# Mutational analysis of a minibinder against an RsiV family protein

The target, an RsiV family protein from *Mariniflexile soesokkakense* or one domain of it: KINSYQHNSLNRHTEYKNYTINFNYPLLNDSYNRTNGNFNKFINDYYINITKIESDIMASKLLCDSIEAITFKEERFIDYKIYNVNDRLVSVLFYKENFYSGAMHPSYSFDCFNFDLIRGVFMKYEDFFTQGSEEELVEIINETINKQIGKGKMYYDCWEVSSDDFFISKNNFVFNDTYIEFYFDDCVICPSYTGTYSIELPLTDLRSVLKKYGLNSLIF

The starting 88-residue minibinder: MERREVKFYQERFELDGDRLSLKIYVYEEDGRVEVYPQVVRISSGRPQPINISPAVVRVVVEKRGGKWSLEVEVDREKLREALRRARR

Backbone model:
Amino acid sequence: KINSYQHNSLNRHTEYKNYTINFNYPLLNDSYNRTNGNFNKFINDYYINITKIESDIMASKLLCDSIEAITFKEERFIDYKIYNVNDRLVSVLFYKENFYSGAMHPSYSFDCFNFDLIRGVFMKYEDFFTQGSEEELVEIINETINKQIGKGKMYYDCWEVSSDDFFISKNNFVFNDTYIEFYFDDCVICPSYTGTYSIELPLTDLRSVLKKYGLNSLIF
Amino acid sequence: MERREVKFYQERFELDGDRLSLKIYVYEEDGRVEVYPQVVRISSGRPQPINISPAVVRVVVEKRGGKWSLEVEVDREKLREALRRARR
Repeated sequence: KINSYQHNSLNRHTEYKNYTINFNYPLLNDSYNRTNGNFNKFINDYYINITKIESDIMASKLLCDSIEAITFKEERFIDYKIYNVNDRLVSVLFYKENFYSGAMHPSYSFDCFNFDLIRGVFMKYEDFFTQGSEEELVEIINETINKQIGKGKMYYDCWEVSSDDFFISKNNFVFNDTYIEFYFDDCVICPSYTGTYSIELPLTDLRSVLKKYGLNSLIF
Repeated sequence: MERREVKFYQERFELDGDRLSLKIYVYEEDGRVEVYPQVVRISSGRPQPINISPAVVRVVVEKRGGKWSLEVEVDREKLREALRRARR
């Protein structure tokens, strides 16, 4: 028996309220085990909180005095990518694209979640990486980015990760059997027009900073 | 005058089964206009920026009566080439 997930969608479109909501998200098969239900409850109750989001949109529109702001069709969009799902863990990326009234372009953000299905808790940096490894990992990240620029990949000269920026974002990663990918929210490293928000690091480049983790033996 | 964003354009479209978003960011600084076209493949849960040459998306920018407008042309054949290179 293999753990699995189902694609779910919530869509709201209203012409007279001037917004659209399109949320796509995974839910695990919760009859498989109890901790799948804990993950699903987090997604349903905390992450996909459509009632609050609609309330916030309507409250914002009530504060507007301009016809342009009131009639602007706001967008709230969520999509996801599963990087790993098995009996022991889920690694999932959520992408948000929100277009607010008064903004010139959408806001883009990325939330990475690594959930331990044996213990029923979210994992952190310290569950995967050796203590004190953050500065070495920043060096690996920047070296990898420089190689990609040298190969003409989609990285701009503004792509340089400081230790301070990394400390803020160090839990924001997803992984599969071959690589770990760190995500940074829009405008943290580079402006929105650059279009690149993450760096993939092959696991083979990370041997010096990865630690053994009982649940991660299937990954490393 | 400091650099400021003056126009954003977005068009979603499909090409050969790929769902795509064309985004164009326009800035102005000291009378100079900067244009940043971006093509994003949106097929599988995260945006994948596509590495395009300047010849793939041509943009003409005009300011008339205080309004900014864009004339946008996409070379579909060159875009197909870029999409093929970007497949994993």

The site spans target strands bearing acidic Glu75 and Glu97, basic Lys81, and aromatic Tyr95, Phe99 and Tyr108. It also takes in the loop from Met104 to Pro106 and a helical segment around Tyr193. The binder meets it with three strands and nearby loops. All structures are modeled, and every verdict on binding is a prediction drawn from them, not a measurement. Each design is built on the running best, initially the starting sequence, and compared with it.

## Lysine 7 to tyrosine, phenylalanine 8 to lysine

Mutating lysine 7 to tyrosine and phenylalanine 8 to lysine sharply decreases predicted affinity. Binder Phe8 originally rests against target Phe99, Met104, His105 and Pro106, whereas Lys7 only grazes that loop. The mutant cannot be placed reliably. Loss of the ring is the likelier cause, though neither mutation is isolated.

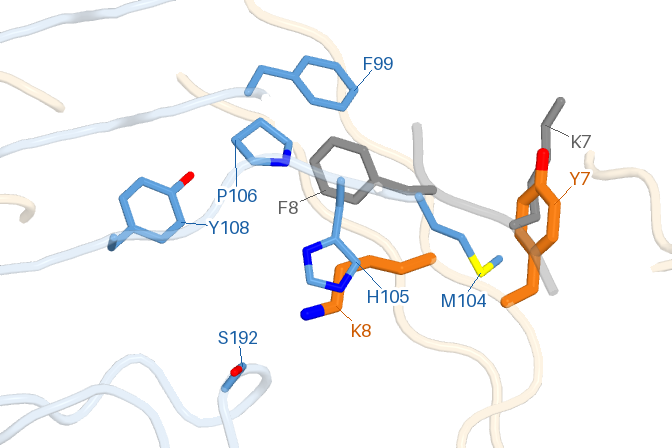
Phenylalanine 8 to lysine and lysine 7 to tyrosine, with old side chains gray, new ones orange, and target residues, including Phe99 and Met104, blue. Only one of the repeated predictions is pictured each time, with dashes for its possible hydrogen bonds; the discussion ignores those that don't recur across predictions.

## Lysine 23 to glutamine, proline 49 to leucine, serine 69 to threonine

The calculation strongly disfavors combining lysine 23 to glutamine, proline 49 to leucine and serine 69 to threonine. Beforehand, binder Lys23 forms a salt bridge with target Glu97 and a hydrogen bond to Tyr108, binder Pro49 lies against target Met154 and Gly195, and binder Ser69 makes no lasting contact. No dependable complex emerges, perhaps partly because neutral glutamine cannot preserve the charge pair.

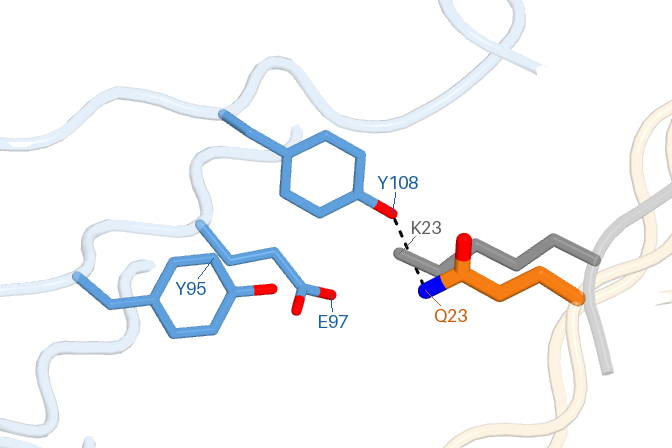
Lysine 23 to glutamine, beside target Tyr95, Glu97 and Tyr108.

## Glutamate 5 to methionine, arginine 12 to histidine, tyrosine 36 to isoleucine

Together, glutamate 5 to methionine, arginine 12 to histidine and tyrosine 36 to isoleucine are expected to reduce affinity. Binder Met5 keeps the packing against target Met104 and His105 but loses a hydrogen bond, and binder Ile36 still meets target Tyr193. The shorter, mostly neutral His12 gives up salt bridges to target Glu75 and Glu97, a plausible cost.

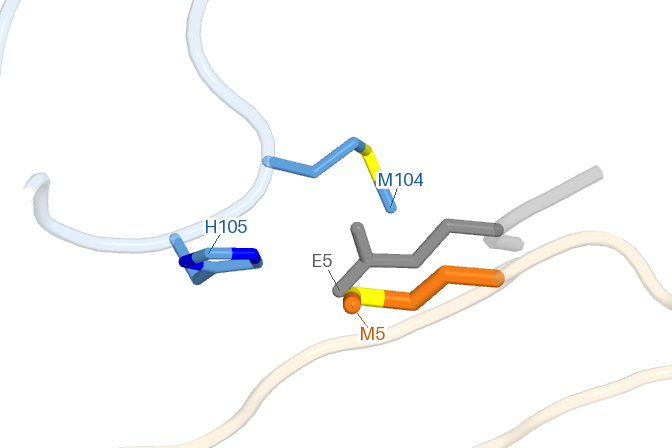
Glutamate 5 to methionine, beside target Met104 and His105.

## Valine 6 to glutamate

Predicted affinity falls steeply with valine 6 to glutamate. The new side chain presses against target Met104, which valine only brushes, but binder Phe8 loses that same partner. Binder Arg3 and Asn51 also lose packing, suggesting that the mutation disturbs how the whole binder sits.

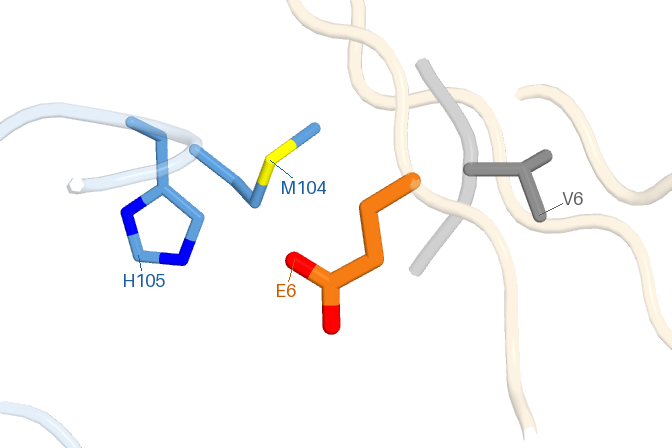
Valine 6 to glutamate, near target Met104 and His105.

## Glutamine 38 to glutamate, proline 49 to leucine, arginine 58 to aspartate

A design carrying glutamine 38 to glutamate, proline 49 to leucine and arginine 58 to aspartate is heavily disfavored by the calculation. The hydrogen bond from binder residue 38 moves from the backbone of target Tyr193 to that of Gly195, and residue 49 shifts onto target Tyr155. Residue 58 stays off the interface. Binder Arg19 gains a salt bridge to target Asp79, apparently too little to offset the rearrangement.

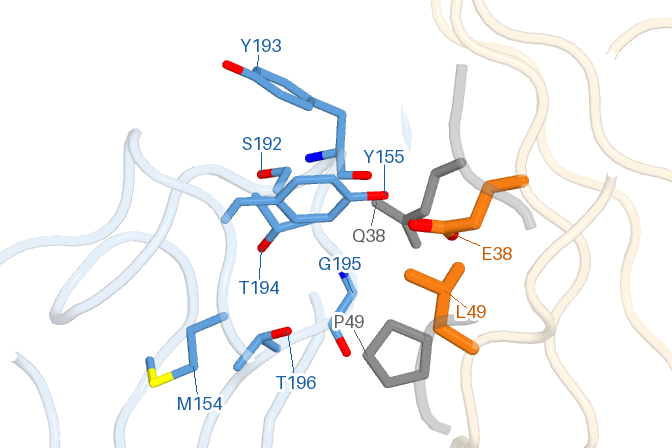
Glutamine 38 to glutamate and proline 49 to leucine, near target Tyr155, Tyr193 and Gly195.

## Tyrosine 36 to aspartate

On its own, tyrosine 36 to aspartate is expected to hurt greatly. The original ring leans on target Tyr193, and the mutant has no reliable placement. A short carboxylate is probably a poor partner for this aromatic surface.

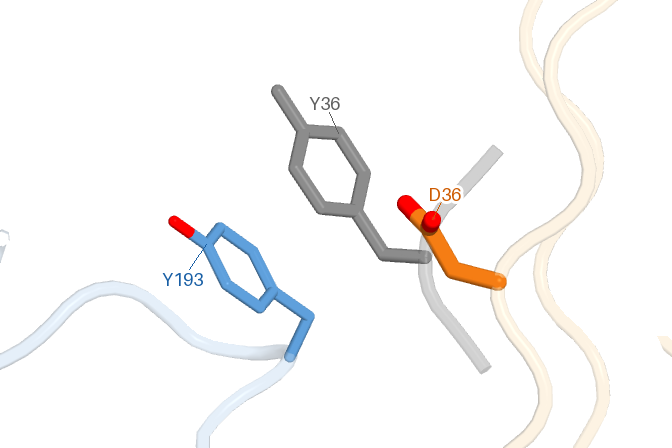
Tyrosine 36 to aspartate, beside target Tyr193.

## Lysine 23 to arginine, asparagine 51 to methionine

With lysine 23 to arginine and asparagine 51 to methionine, predicted affinity increases, and this design becomes the running best. Binder Arg23 retains the salt bridge to target Glu97, hydrogen-bonds to Tyr95 and lies against Tyr108, as suits a flat, charged guanidinium group. Binder Met51 trades a hydrogen bond to the backbone of target Gly152 for packing against Lys153, while still touching Met154. Either mutation could supply the gain.

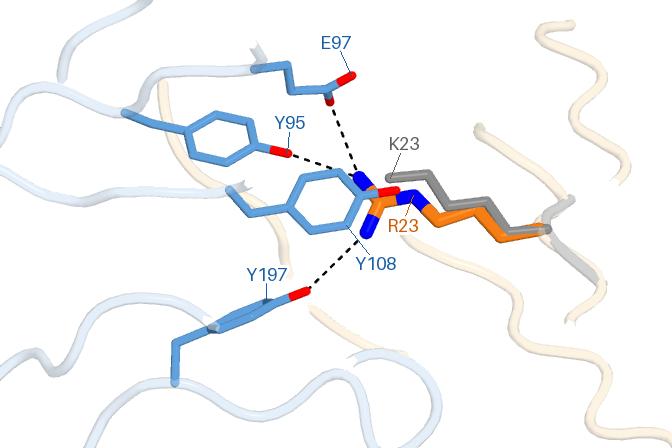
Lysine 23 to arginine, among target Tyr95, Glu97, Tyr108 and Tyr197.

## Valine 6 to glycine

Changing valine 6 to glycine decreases predicted affinity. Both residues merely skim target Met104, but neighboring binder Glu5 loses its hold on target Met104 and His105, and binder Arg12 parts from target Glu75. Valine favors strands, so flexible glycine may loosen this one.

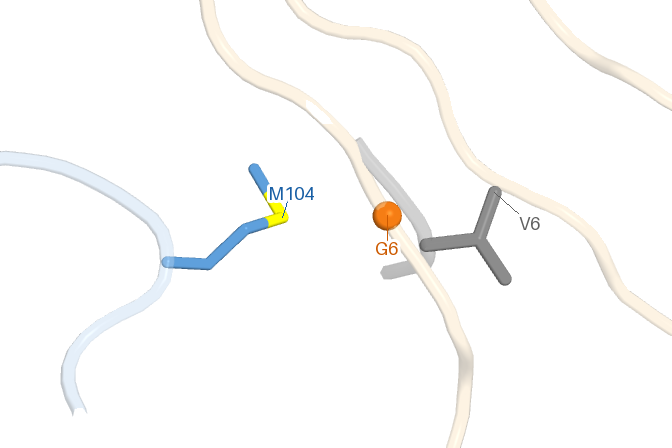
Valine 6 to glycine, near target Met104.

## Tyrosine 25 to isoleucine

Tyrosine 25 to isoleucine is expected to reduce affinity severely. Binder Tyr25 nestles among target His105, Ser192 and Tyr193 and hydrogen-bonds to Tyr108, linking separate parts of the site. The mutant yields no trustworthy complex, presumably because isoleucine lacks the ring's reach and its hydroxyl.

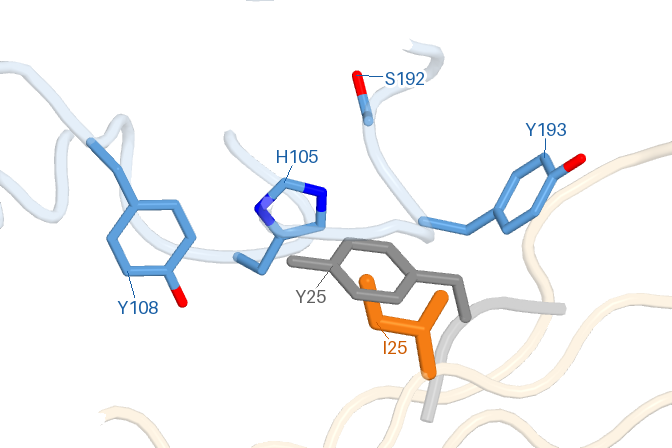
Tyrosine 25 to isoleucine, among target His105, Tyr108, Ser192 and Tyr193.

## Tyrosine 25 to leucine, glutamine 38 to glutamate, proline 54 to aspartate

A large decrease in predicted affinity follows tyrosine 25 to leucine, glutamine 38 to glutamate and proline 54 to aspartate. Binder Leu25 scarcely reaches target Tyr193, and binder Tyr27 loses its packing there. Residue 38 bonds to the backbone of target Gly195 instead of Ser192 and Tyr193, while residue 54 has no stable partner. The grip on the helical segment appears to slip.

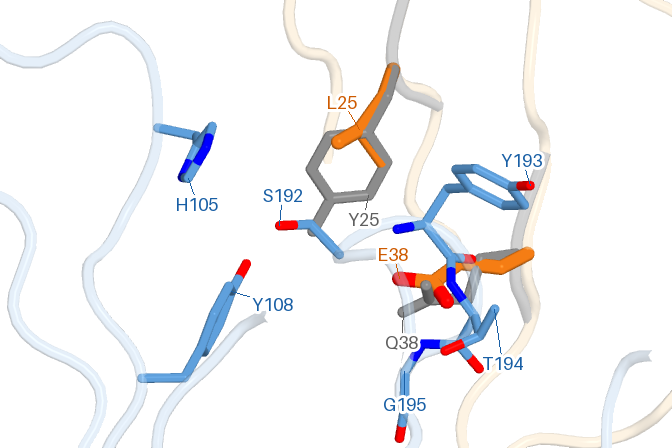
Glutamine 38 to glutamate and tyrosine 25 to leucine, near target Ser192, Tyr193 and Gly195.

## Glutamate 5 to aspartate, arginine 19 to asparagine, tyrosine 36 to glycine

The combination of glutamate 5 to aspartate, arginine 19 to asparagine and tyrosine 36 to glycine is expected to hurt badly. Its binding geometry is uncertain. Glycine removes the ring facing target Tyr193, and aspartate may be too short to bond with target His105. Binder Arg19, only marginally touching target Asp79, has less to lose.

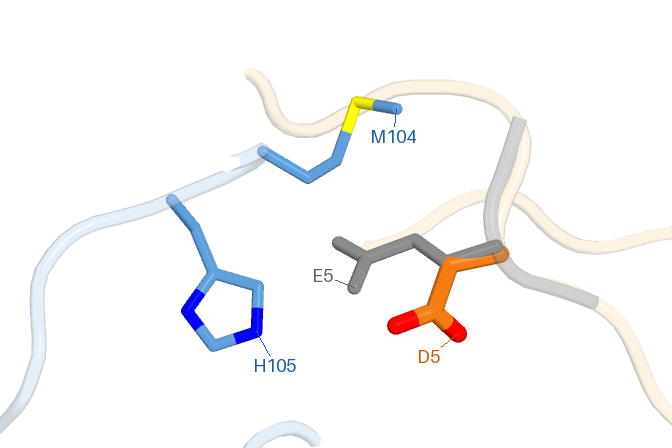
Glutamate 5 to aspartate, superimposed on the earlier design's pose beside target Met104 and His105.

## Serine 44 to lysine

Serine 44 to lysine leaves predicted affinity essentially unchanged and is not carried forward. Either side chain only grazes target Tyr80 and Lys81, consistent with a peripheral loop position.

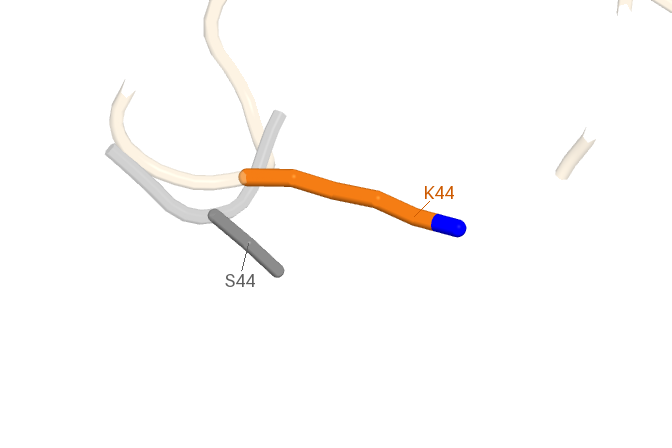
Serine 44 to lysine, with no target residue near enough to draw.

## Phenylalanine 8 to glutamine, glutamine 38 to methionine

Pairing phenylalanine 8 to glutamine with glutamine 38 to methionine is strongly disfavored by the calculation. Binder Gln8 keeps contact with target His105 but loses Met104 and Pro106. Binder Met38 lies along target Tyr193 to Gly195 without glutamine's hydrogen bonds to the backbone. Both losses may matter, and new contacts from binder Gln10 to target Pro106 and Tyr108 do not appear to compensate.

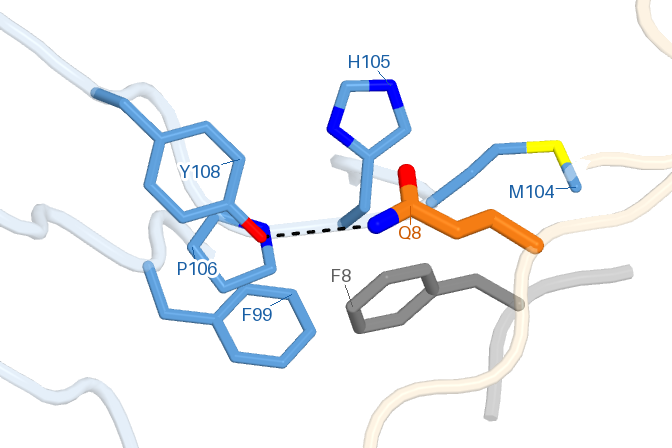
Phenylalanine 8 to glutamine, near target Phe99, Met104, His105 and Pro106.

## Glutamate 5 to methionine, arginine 46 to alanine, glutamine 48 to glutamate

Glutamate 5 to methionine, arginine 46 to alanine and glutamine 48 to glutamate are jointly expected to enhance affinity, and all enter the running best. Binder Ala46 gives up hydrogen bonds to target Tyr83 and Tyr183 but still touches Lys81, probably relieving repulsion between positive charges. Binder Met5 rests against target Met104 and His105, while binder Glu48 makes no persistent contact. Credit cannot be apportioned, and Met5 also appears in an earlier, disfavored design.

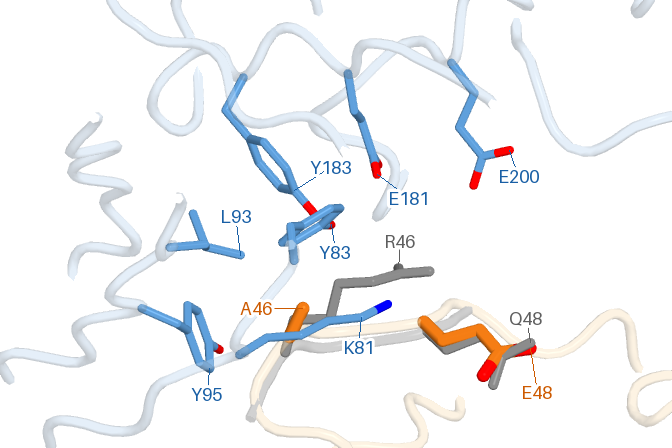
Arginine 46 to alanine and glutamine 48 to glutamate, near target Lys81, Tyr83 and Tyr183.

## Glutamine 10 to arginine

The calculation favors glutamine 10 to arginine, which joins the running best. Where glutamine hardly reaches the target, the longer, positive arginine forms salt bridges with target Glu75 and Glu97. Charge complementarity likely explains the gain, perhaps aided by renewed contacts of binder Phe8 with target Phe99 and binder Tyr25 with target Tyr108.

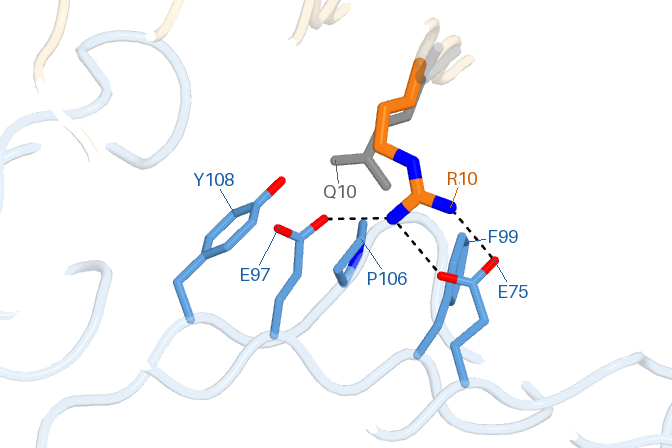
Glutamine 10 to arginine, near target Glu75, Glu97 and Tyr108.

## Methionine 5 to leucine, arginine 23 to glutamine, glutamine 38 to glutamate

Predicted affinity decreases with methionine 5 to leucine, arginine 23 to glutamine and glutamine 38 to glutamate. Binder Leu5 preserves methionine's packing, so the other mutations are likelier causes. Binder Gln23 loses the salt bridge to target Glu97 and hydrogen bonds to Tyr95 and Tyr197, and binder Glu38 leaves the backbone of target Tyr193 for Tyr155.

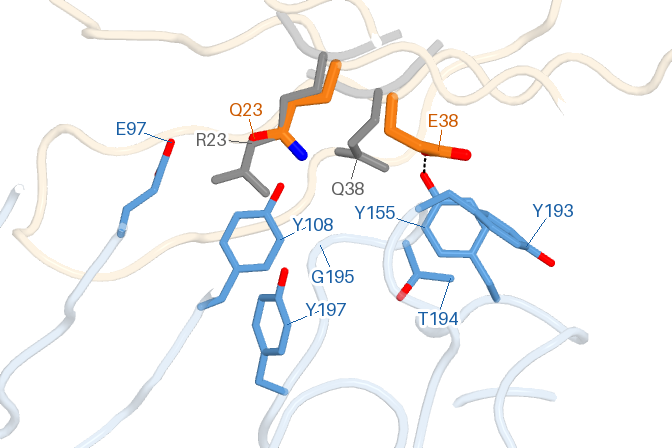
Glutamine 38 to glutamate and arginine 23 to glutamine, near target Glu97, Tyr155 and Tyr193.

## Tyrosine 25 to phenylalanine, proline 49 to lysine

Introducing tyrosine 25 to phenylalanine with proline 49 to lysine is expected to hurt. Binder Phe25 maintains the ring's packing but cannot hydrogen-bond to target Tyr108. Binder Lys49 engages target Tyr155 and the Thr194 backbone in place of Gly195, and binder Phe8 loses target Phe99 and Met104. The missing hydroxyl, the loss of proline's rigidity, or both may be responsible.

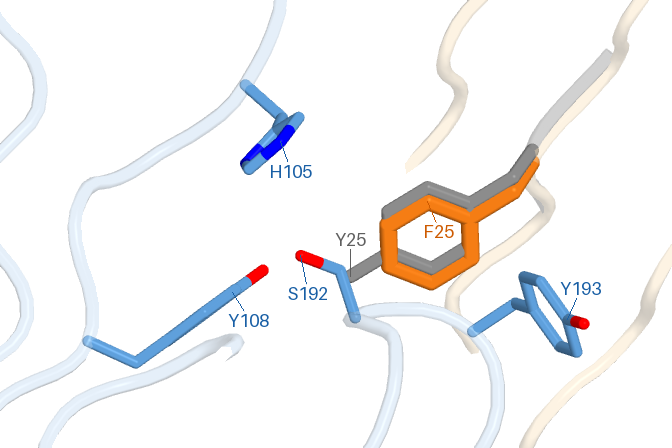
Tyrosine 25 to phenylalanine, among target His105, Tyr108, Ser192 and Tyr193.

## The final design and the target's preferences

The best design overall is: MERRMVKFYRERFELDGDRLSLRIYVYEEDGRVEVYPQVVRISSGAPEPIMISPAVVRVVVEKRGGKWSLEVEVDREKLREALRRARR

It carries Met5, Arg10, Arg23, Ala46, Glu48 and Met51. Its interface is modeled with confidence, and its predicted affinity is far above that of the start.

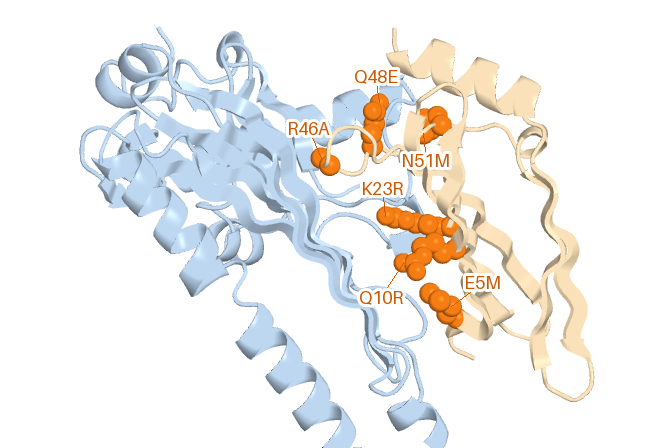
The final complex, with the target pale blue, the binder pale orange and the mutated side chains as orange spheres.

The predictions favor an aromatic binder face: Phe8 against the target's Met104 to Pro106 loop, Tyr25 between that loop and the helical segment, and Tyr27 and Tyr36 against target Tyr193. Single mutations support Tyr25 and Tyr36 most directly. They also support valine over glycine or glutamate at position 6, probably for the sake of the strand.

The calculations further favor arginines at binder positions 10, 12 and 23, facing the acidic patch of target Glu75 and Glu97, though only Arg10 is tested alone. Combined mutations point more tentatively to methionine at 5, glutamine at 38 for bonding to the target backbone, a small neutral residue at 46, and proline at 49. The changes to avoid, on these predictions, are removing the interface rings, withdrawing positive charge from the acidic patch, placing glutamate at 38, and probably crowding target Lys81 with a positive side chain at 46.